Nanobody replacements against a DUF7674 domain protein

A lone histidine, set between a serine and an asparagine in a short loop, marked the site examined here. Around it lay helices bearing both hydrophobic and charged side chains. The target was a DUF7674 domain-containing protein from Bacteroidota, and the sequence may represent a single domain of it.

Target sequence: MNDFEKLDIFISKIVKDKLYEMVPEYSYYENEETGIYFFMNEFTSALIDEIEQSQSNKFIDNSFEFINSLGESHNLEIVNIVKVGVLEILYTSEKLKREKIEELLSEKLKPIFRSFSKYYY

Starting binder, a 121-residue nanobody: QVQLQESGGGLVQPGGSLRLSCAASGRTDSSYDISWFRQAPGKEREFVAVAFWDLGAAFYADSVQGRFTVSRDDAKNTVYLQMNSLKPEDTAVYYCAIGETGSFSGEYDYWGQGTQVTVSS

In silico complex, binder last:
């Protein structure tokens, strides 16, 4: 395994650890083969289901704190994990209203979220 | 545009220490993760370490783990590589680099000119 592959695994571990720390309401059974994008997609799916059932609760609030904190990263790979692993799924969900999701995002993530309009109706 | 300037290289004896600096200048609206690479004569360029801007973490190649330490001075937009317990195998030109496009798969947009480190008795 080359150093860049090891670095990707390290970044994935940091992001996963941060999620479990910031969002203790979330539980997920993972193995060593779980890729970071699949992991984040599963998290986002759980978040979508919770938003559909409730407008606000501790899980939802902590989830957006986590998403927004990652979005402040100057590491472009971490921002891409948020963009593709979370924001695109939120944007394309038929269960959610895009305007309401945008209101929960940080100022840095709002334009990234809106940029999906170039690709989706 | 970002410009990178390495400094601090030199000749040291085995077991000695050196501190390298990487000063970044140019675009002031972004903070970057800064990576260190090295290239020995007749060998391919290899990854050494990365200092993450906002994760509070650093990642090291196995060959330098426990001997090298990265640190940042954000006010000076400078990253340091403290090299301890130096070995003849550490002899190389050391480069700092930034990947503006966000991939750790080896695509780096900006490179410094390099600073020579020679470990010899």

Every structure was computed, and every verdict on binding came from a prediction about the interface, not a measurement. Numbering runs sequentially along each chain and follows no antibody scheme. A script chose the replacements, always in the binder, and each mutant was compared with the parent, the best design up to that point. Replacements came in pairs, so their individual effects remained uncertain. The starting design could not be placed on the target with confidence.

(1) The mutant p.Ala57Tyr + p.Glu100Ile put an aromatic ring in CDR2 and removed an acid from CDR3. Neither old residue had reliable contacts. The pair was predicted to leave the stability of the complex about the same, and the parent stayed. Placement remained uncertain, so the added hydrophobic surface had no identifiable partner.

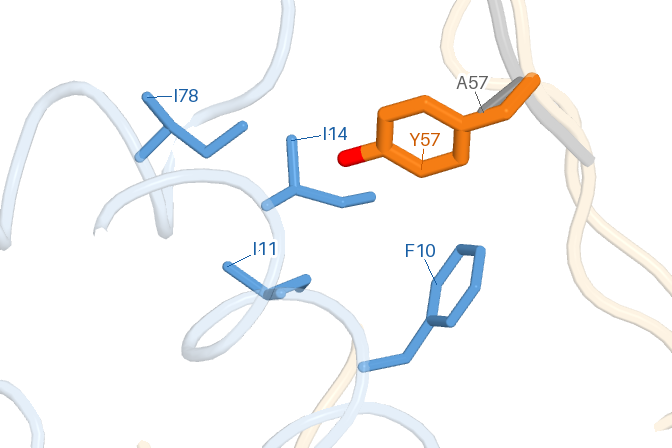
The binder's p.Ala57Tyr near target Phe10, Ile11, Ile14 and Ile78, with the old side chain gray, the new one orange and target residues blue. These views use one predicted model apiece and draw its polar contacts as dashes; only those that persist from model to model count as bonds in the text.

(2) In CDR2, p.Phe52Gln + p.Asp54Ile made an aromatic position polar and an acidic one hydrophobic, both without known target partners. This was predicted to destabilize the complex and was dropped. The mutant had no dependable pose either, so contacts could not explain the loss.

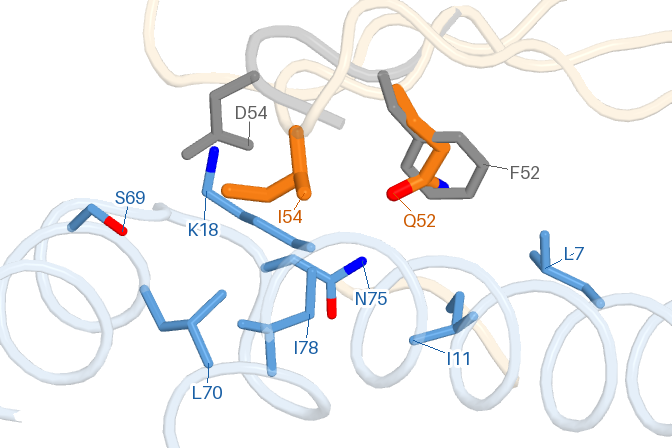
Replacements p.Phe52Gln + p.Asp54Ile near target Leu7, Ile11, Ser69 and Asn75, with the old binder laid onto the new pose.

(3) Two small CDR3 hydroxyl residues, neither reliably placed, were exchanged in p.Thr101Val + p.Ser103Arg. Predicted stability was essentially unchanged, and the parent was retained. A positive charge at 103 had not been enough to settle the binder on the target.

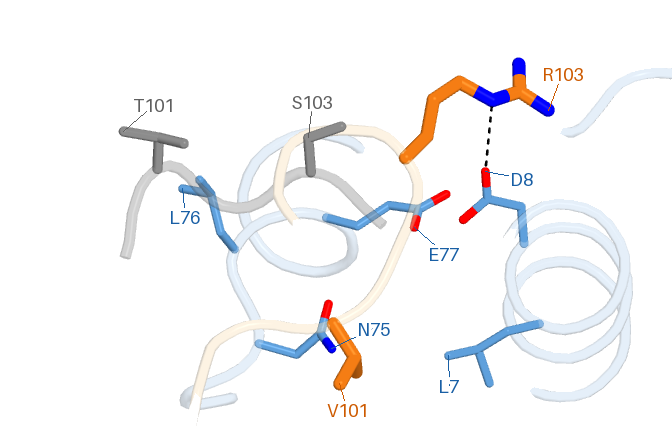
Replacements p.Thr101Val + p.Ser103Arg near target Asp8, Asn75, Leu76 and Glu77.

(4) Further along CDR3, p.Phe104Tyr + p.Ser105Arg added a hydroxyl and a positive charge where contacts were likewise undefined. The mutant was predicted to stabilize the complex and became the parent. A credible pose emerged: Tyr104 lay against target Leu7, Ile11 and Glu77 and hydrogen-bonded to Asp8 and its backbone. Arg105 rested on target Phe4 and formed a salt bridge with Asp8. Both side chains offer a donor beyond a nonpolar stretch, which probably suited an acid bordered by hydrophobic residues.

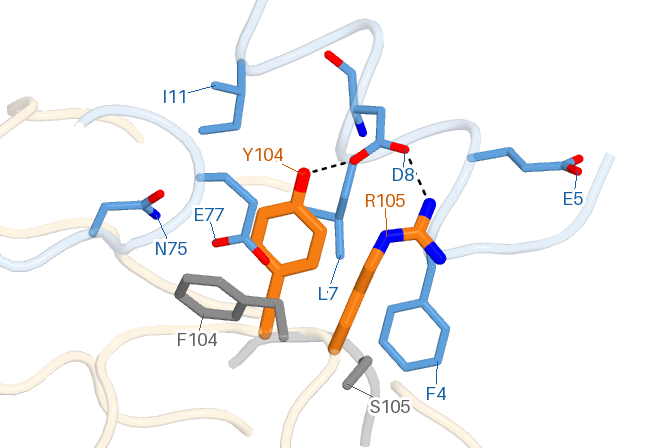
Replacements p.Phe104Tyr + p.Ser105Arg near target Phe4, Leu7, Asp8 and Ile11, with the old binder laid onto the new pose.

(5) In p.Phe52Leu + p.Glu107Pro, the CDR2 phenylalanine had covered target Leu7, Phe10 and Ile11, while the CDR3 glutamate had no lasting contact. The prediction was for a more stable complex, and both replacements were carried forward. Leu52 kept Phe10 and Ile11, and binder Val50 took up Leu7, although Ser103 left target Leu76 and Tyr104 lost its bond to the Asp8 backbone. Pro107 stayed clear of the target. The contacts gave no clear explanation; proline may have stiffened the loop or helped by removing an acid.

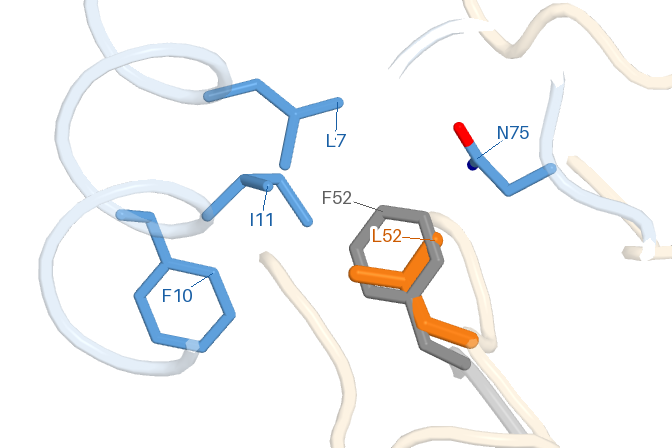
Replacement p.Phe52Leu near target Leu7, Phe10, Ile11 and Asn75.

(6) Both replacements in p.Asp54Asn + p.Ala58Val lay in CDR2. Asp54 had hydrogen-bonded to target Ser73 and the His74 backbone, and Ala58 had grazed Phe10. Predicted to stabilize the complex, this mutant became the parent. Asn54 bonded to the backbone of target Ser69 and leaned on Ser73, while Val58 remained peripheral. Binder Ser31, Gly102 and Ser103 gained contacts with target His74, Asn75 and Leu76, respectively. Unlike a carboxylate, an amide can donate to a backbone carbonyl, which may have seated the binder better along the loop.

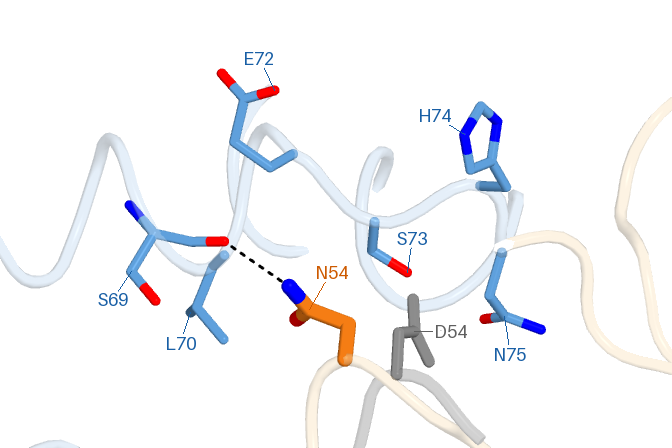
Replacement p.Asp54Asn near target Ser69, Glu72, Ser73 and His74.

(7) The mutant p.Phe59Trp + p.Arg105Gly enlarged a CDR2 ring that lay on target Lys6, Leu7 and Phe10, and removed the side chain engaging Phe4 and Asp8. It was predicted to destabilize the complex and was set aside. Trp59 traded Lys6 for Asp3, and Gly105 only brushed Phe4. The missing salt bridge was a likely cost, although Leu52 also lost target Ile11 and Gly102 its bond to Asn75.

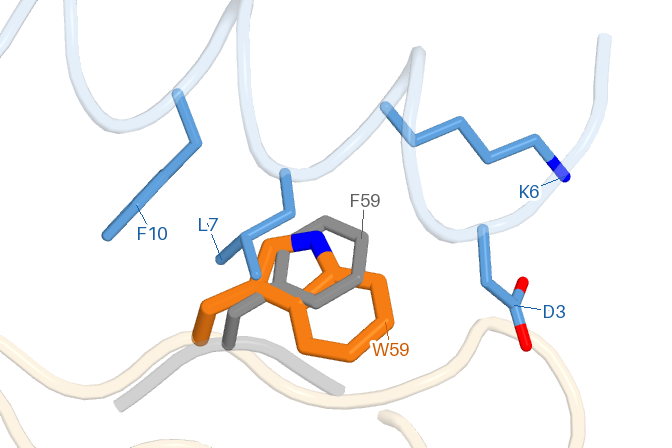
Replacement p.Phe59Trp near target Asp3, Lys6, Leu7 and Phe10.

(8) With p.Asn54Val + p.Phe59Lys, the binder gave up the amide bonded to target Ser69 and the ring on Lys6, Leu7 and Phe10. A less stable complex was predicted, so the parent stood. Val54 touched target Glu72 and Ser73 and bonded through its backbone to Lys18, but lost Ser69. Lys59 still reached Leu7 and Phe10, though a flexible, charged chain probably covered them less well than a ring.

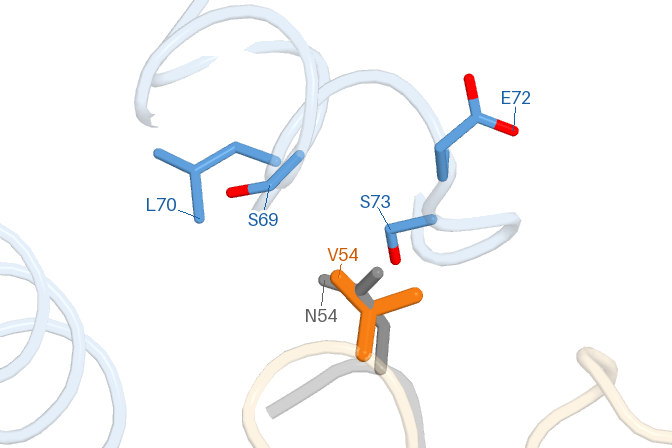
Replacement p.Asn54Val near target Ser69, Leu70, Glu72 and Ser73.

(9) In CDR3, p.Gly102Asn + p.Ser103Pro replaced a glycine whose backbone bonded to target Asn75 and Leu76, and a serine that touched Leu76 and bonded to Glu77. The pair was predicted to destabilize the complex severely and was discarded. Those hydrogen bonds disappeared, as did the bond from the Tyr104 backbone to Glu77. Asn102 merely skimmed Glu77, and Pro103 rested on Asn75. Losing glycine's flexibility beside a rigid proline probably pulled the main chain out of register.

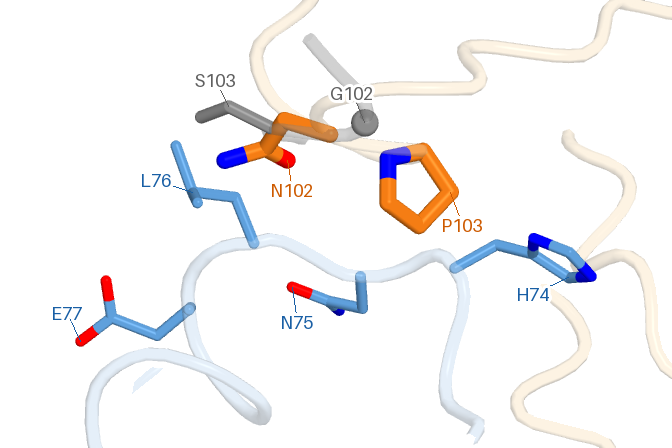
Replacements p.Gly102Asn + p.Ser103Pro near target His74, Asn75, Leu76 and Glu77.

(10) The mutant p.Ser31Tyr + p.Ala57Val enlarged a CDR1 serine bonded to target His74 and a CDR2 alanine lying on Phe10 and Ile14. Together they were predicted to stabilize the complex, and both passed into the parent. Tyr31 made only glancing contact with His74, Val57 kept the alanine's partners, and framework Phe47 gained target Phe4. Fuller coverage of the hydrophobic patch by valine was a plausible reason for the gain.

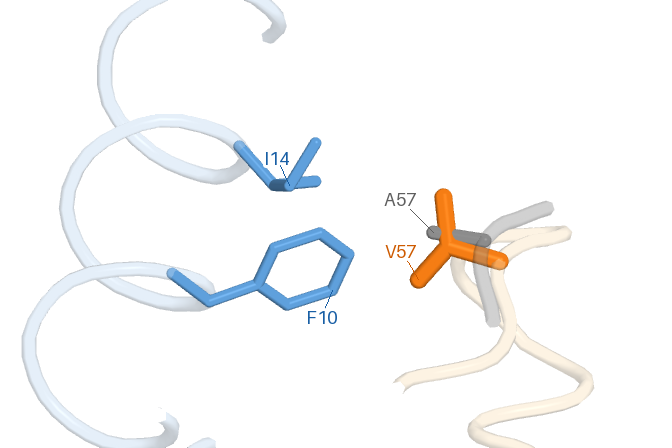
Replacement p.Ala57Val near target Phe10 and Ile14.

(11) In p.Asn54Glu + p.Val57Thr, an acid replaced the amide at target Ser69 and Ser73, and a hydroxyl entered the side chain on Phe10 and Ile14. Predicted stability fell sharply, and the parent was kept. Glu54 bonded to target Ser73 and His74, much as Asp54 had, but lost Ser69. Thr57 lost Ile14, and Gly102 its bond to Asn75. A negative charge near target Glu72 and a polar group on the hydrophobic patch may both have been costly.

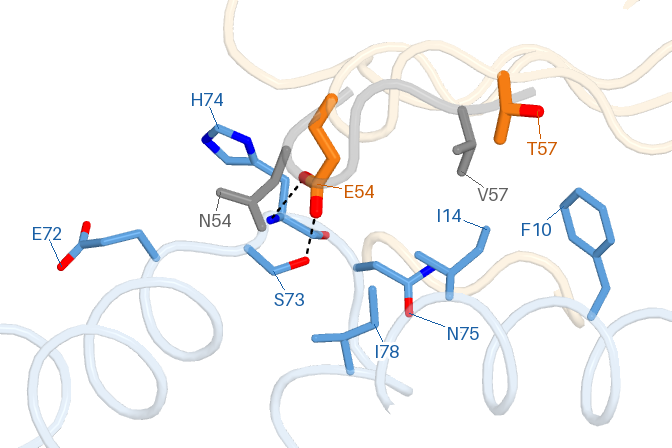
Replacements p.Asn54Glu + p.Val57Thr near target Phe10, Ile14, Glu72, Ser73 and His74.

(12) Branched hydrophobic residues in p.Tyr31Val + p.Arg105Ile replaced the tyrosine grazing target His74 and the arginine on Phe4 and Asp8. This mutant was predicted to destabilize the complex greatly and was not kept. Val31 sat against His74 and Ile105 retained Phe4, but the salt bridge was gone and Ser103 lost target Leu76 and Glu77. Hydrophobic contact at 105 apparently could not stand in for the charge pair.

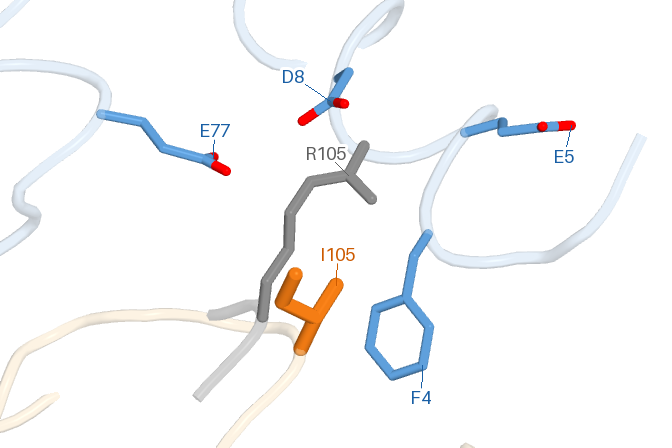
Replacement p.Arg105Ile near target Phe4, Glu5, Asp8 and Glu77.

(13) The replacements p.Val58Tyr + p.Ser103Asn added bulk to a valine at the edge of target Phe10 and a serine engaging Leu76 and Glu77. A large destabilization was predicted, leaving the parent in place. The binder could no longer be positioned reliably. Crowding at 103 was conceivable, but no contacts were available to show which replacement was responsible.

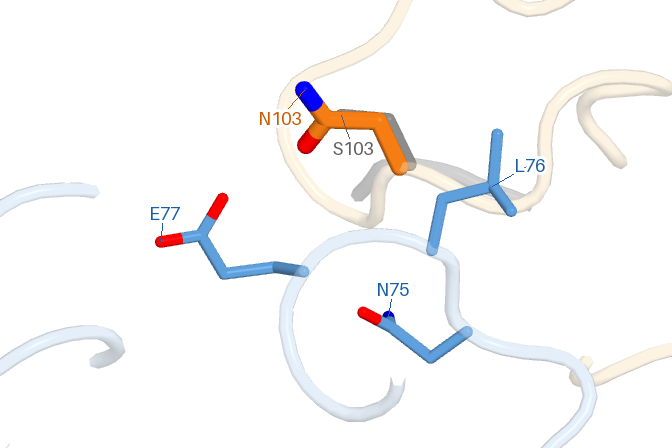
Replacement p.Ser103Asn near target Asn75, Leu76 and Glu77.

(14) In CDR2, p.Asn54Leu + p.Leu55His changed the asparagine at target Ser69 and Ser73 and the leucine nestled among Ile14, Lys18 and Ile78. The complex was predicted to be far less stable, and the mutant was dropped. Leu54 moved onto target Ile14, Lys18, Leu70 and Ile78, while His55 bonded to the Lys18 backbone and left Ile78. Binder Tyr31 and Asp33 gained bonds to the target loop, but Gly102 lost Asn75 and Leu76. The rearrangement seemed to come at the expense of CDR3's backbone pairing.

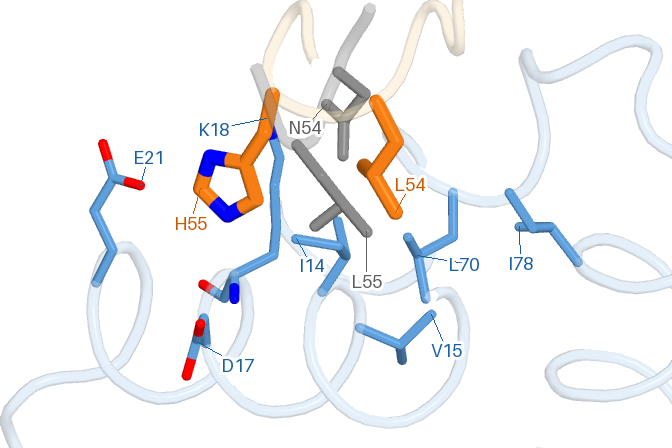
Replacements p.Asn54Leu + p.Leu55His near target Ile14, Lys18, Leu70 and Ile78, with the old binder laid onto the new pose.

(15) The mutant p.Tyr31Phe + p.Asn54Leu removed the hydroxyl from the ring near target His74 and the amide bonded to Ser69. It was predicted to destabilize the complex markedly, so the parent remained. Phe31 stayed marginal, Leu54 lay on target Leu70, Glu72 and Ser73 without hydrogen bonding, and Leu52 lost Asn75. Leucine at 54 had now fared poorly with two different companions, suggesting that the amide mattered.

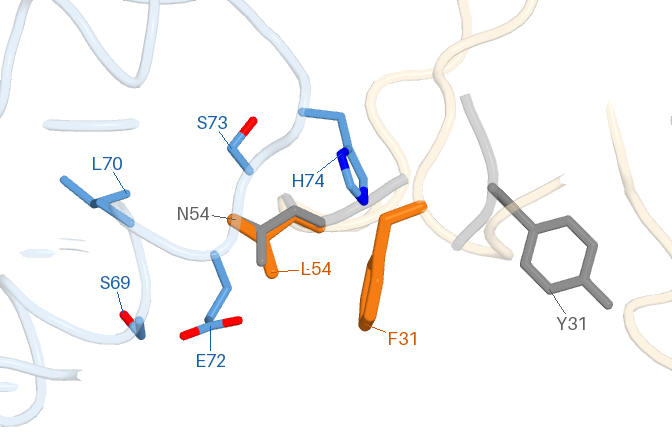
Replacements p.Tyr31Phe + p.Asn54Leu near target Ser69, Leu70, Ser73 and His74.

(16) In p.Leu52Phe + p.Val57Ile, the starting ring returned in place of a leucine that by now touched target Asn75, and the residue on Phe10 and Ile14 grew by one carbon. The pair was predicted to be roughly neutral for stability and was not adopted. Phe52 reached target Leu7, Phe10, Ile11, Asn75 and Ile78, and Ile57 kept the valine's partners. Meanwhile, Leu55 lost target Ile14 and Tyr104 lost Asn75, so the extra bulk may simply have redistributed the packing.

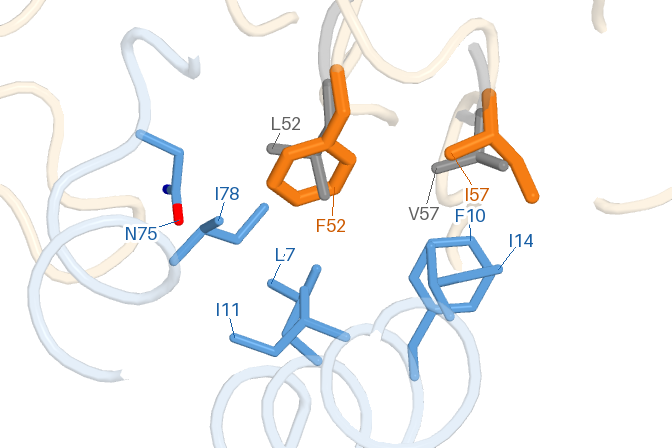
Replacements p.Leu52Phe + p.Val57Ile near target Leu7, Phe10, Ile11, Ile14 and Asn75.

(17) With p.Leu52Gln + p.Arg105Tyr, an amide replaced the leucine on target Asn75 and a phenol replaced the arginine on Phe4 and Asp8. The prediction was for a heavily destabilized complex, and the parent stood. Gln52 hydrogen-bonded to Asn75, while Tyr105 bonded to Asp8 and touched Phe4 and Glu77. A neutral bond probably did not make up for the salt bridge, and glutamine may have been too polar beside the hydrophobic helix face.

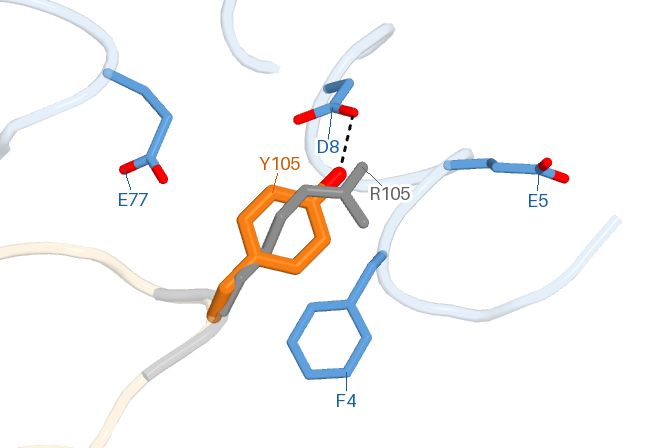
Replacement p.Arg105Tyr near target Phe4, Glu5, Asp8 and Glu77.

(18) The mutant p.Ser30Ile + p.Gly102Pro altered a CDR1 serine with no lasting contact and the glycine bonded to target Asn75 and Leu76. It was predicted to destabilize the complex strongly and was discarded. Ile30 found no partner. Pro102 touched target His74 and kept the backbone bond to Leu76, but the bond to Asn75 vanished and Tyr104 lost that residue too. Proline lacks a backbone NH and restricts the main chain, either of which could have spoiled the fit.

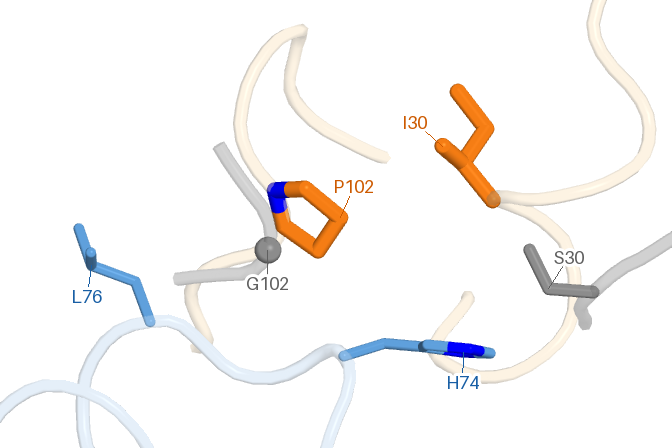
Replacements p.Ser30Ile + p.Gly102Pro near target His74 and Leu76.

The best design overall was mutant 10, which carried p.Ser31Tyr + p.Phe52Leu + p.Asp54Asn + p.Ala57Val + p.Ala58Val + p.Phe104Tyr + p.Ser105Arg + p.Glu107Pro. It was predicted to form a far more stable complex than the starting design, with a confidently modelled interface.

Final sequence: QVQLQESGGGLVQPGGSLRLSCAASGRTDSYYDISWFRQAPGKEREFVAVALWNLGVVFYADSVQGRFTVSRDDAKNTVYLQMNSLKPEDTAVYYCAIGETGSYRGPYDYWGQGTQVTVSS

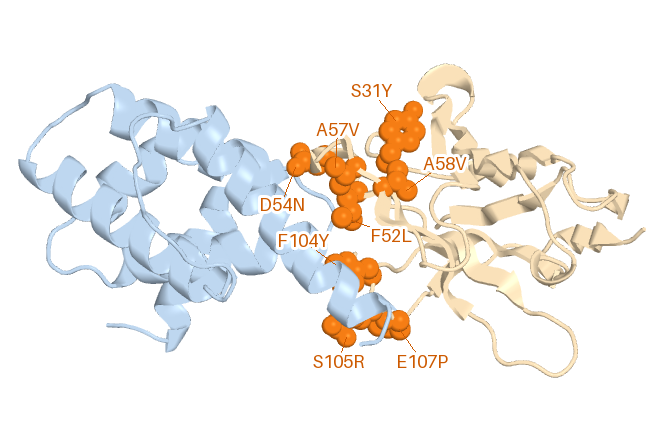
The whole final complex, with the target pale blue, the binder pale orange and side chains that differ from the start as orange spheres.

At target Asp8, the predictions favored a tyrosine at binder position 104, its ring on Leu7 and Ile11, and an arginine at 105 to supply the salt bridge. Along target Asn75 to Glu77, they favored glycine at 102 for backbone bonding and a small serine at 103. At the backbone of target Ser69, they favored a neutral amide, Asn54.

The target's helical surface was best matched by hydrophobic side chains: Val50 on Leu7, Leu55 on Ile14 and Ile78, Val57 on Phe10 and Ile14, and Phe59 on Leu7 and Phe10. From the framework, Phe47 covered target Phe4 and Asp62 paired with Lys6. Leucine or phenylalanine appeared acceptable at 52.

The predictions argued against losing the charge at 105, putting proline or asparagine at 102 or 103, placing an acid or a hydrophobic residue at 54, and making 52, 55, 57 or 59 polar. Each of these preferences was inferred from paired replacements, and whether any of the designs binds remained unknown.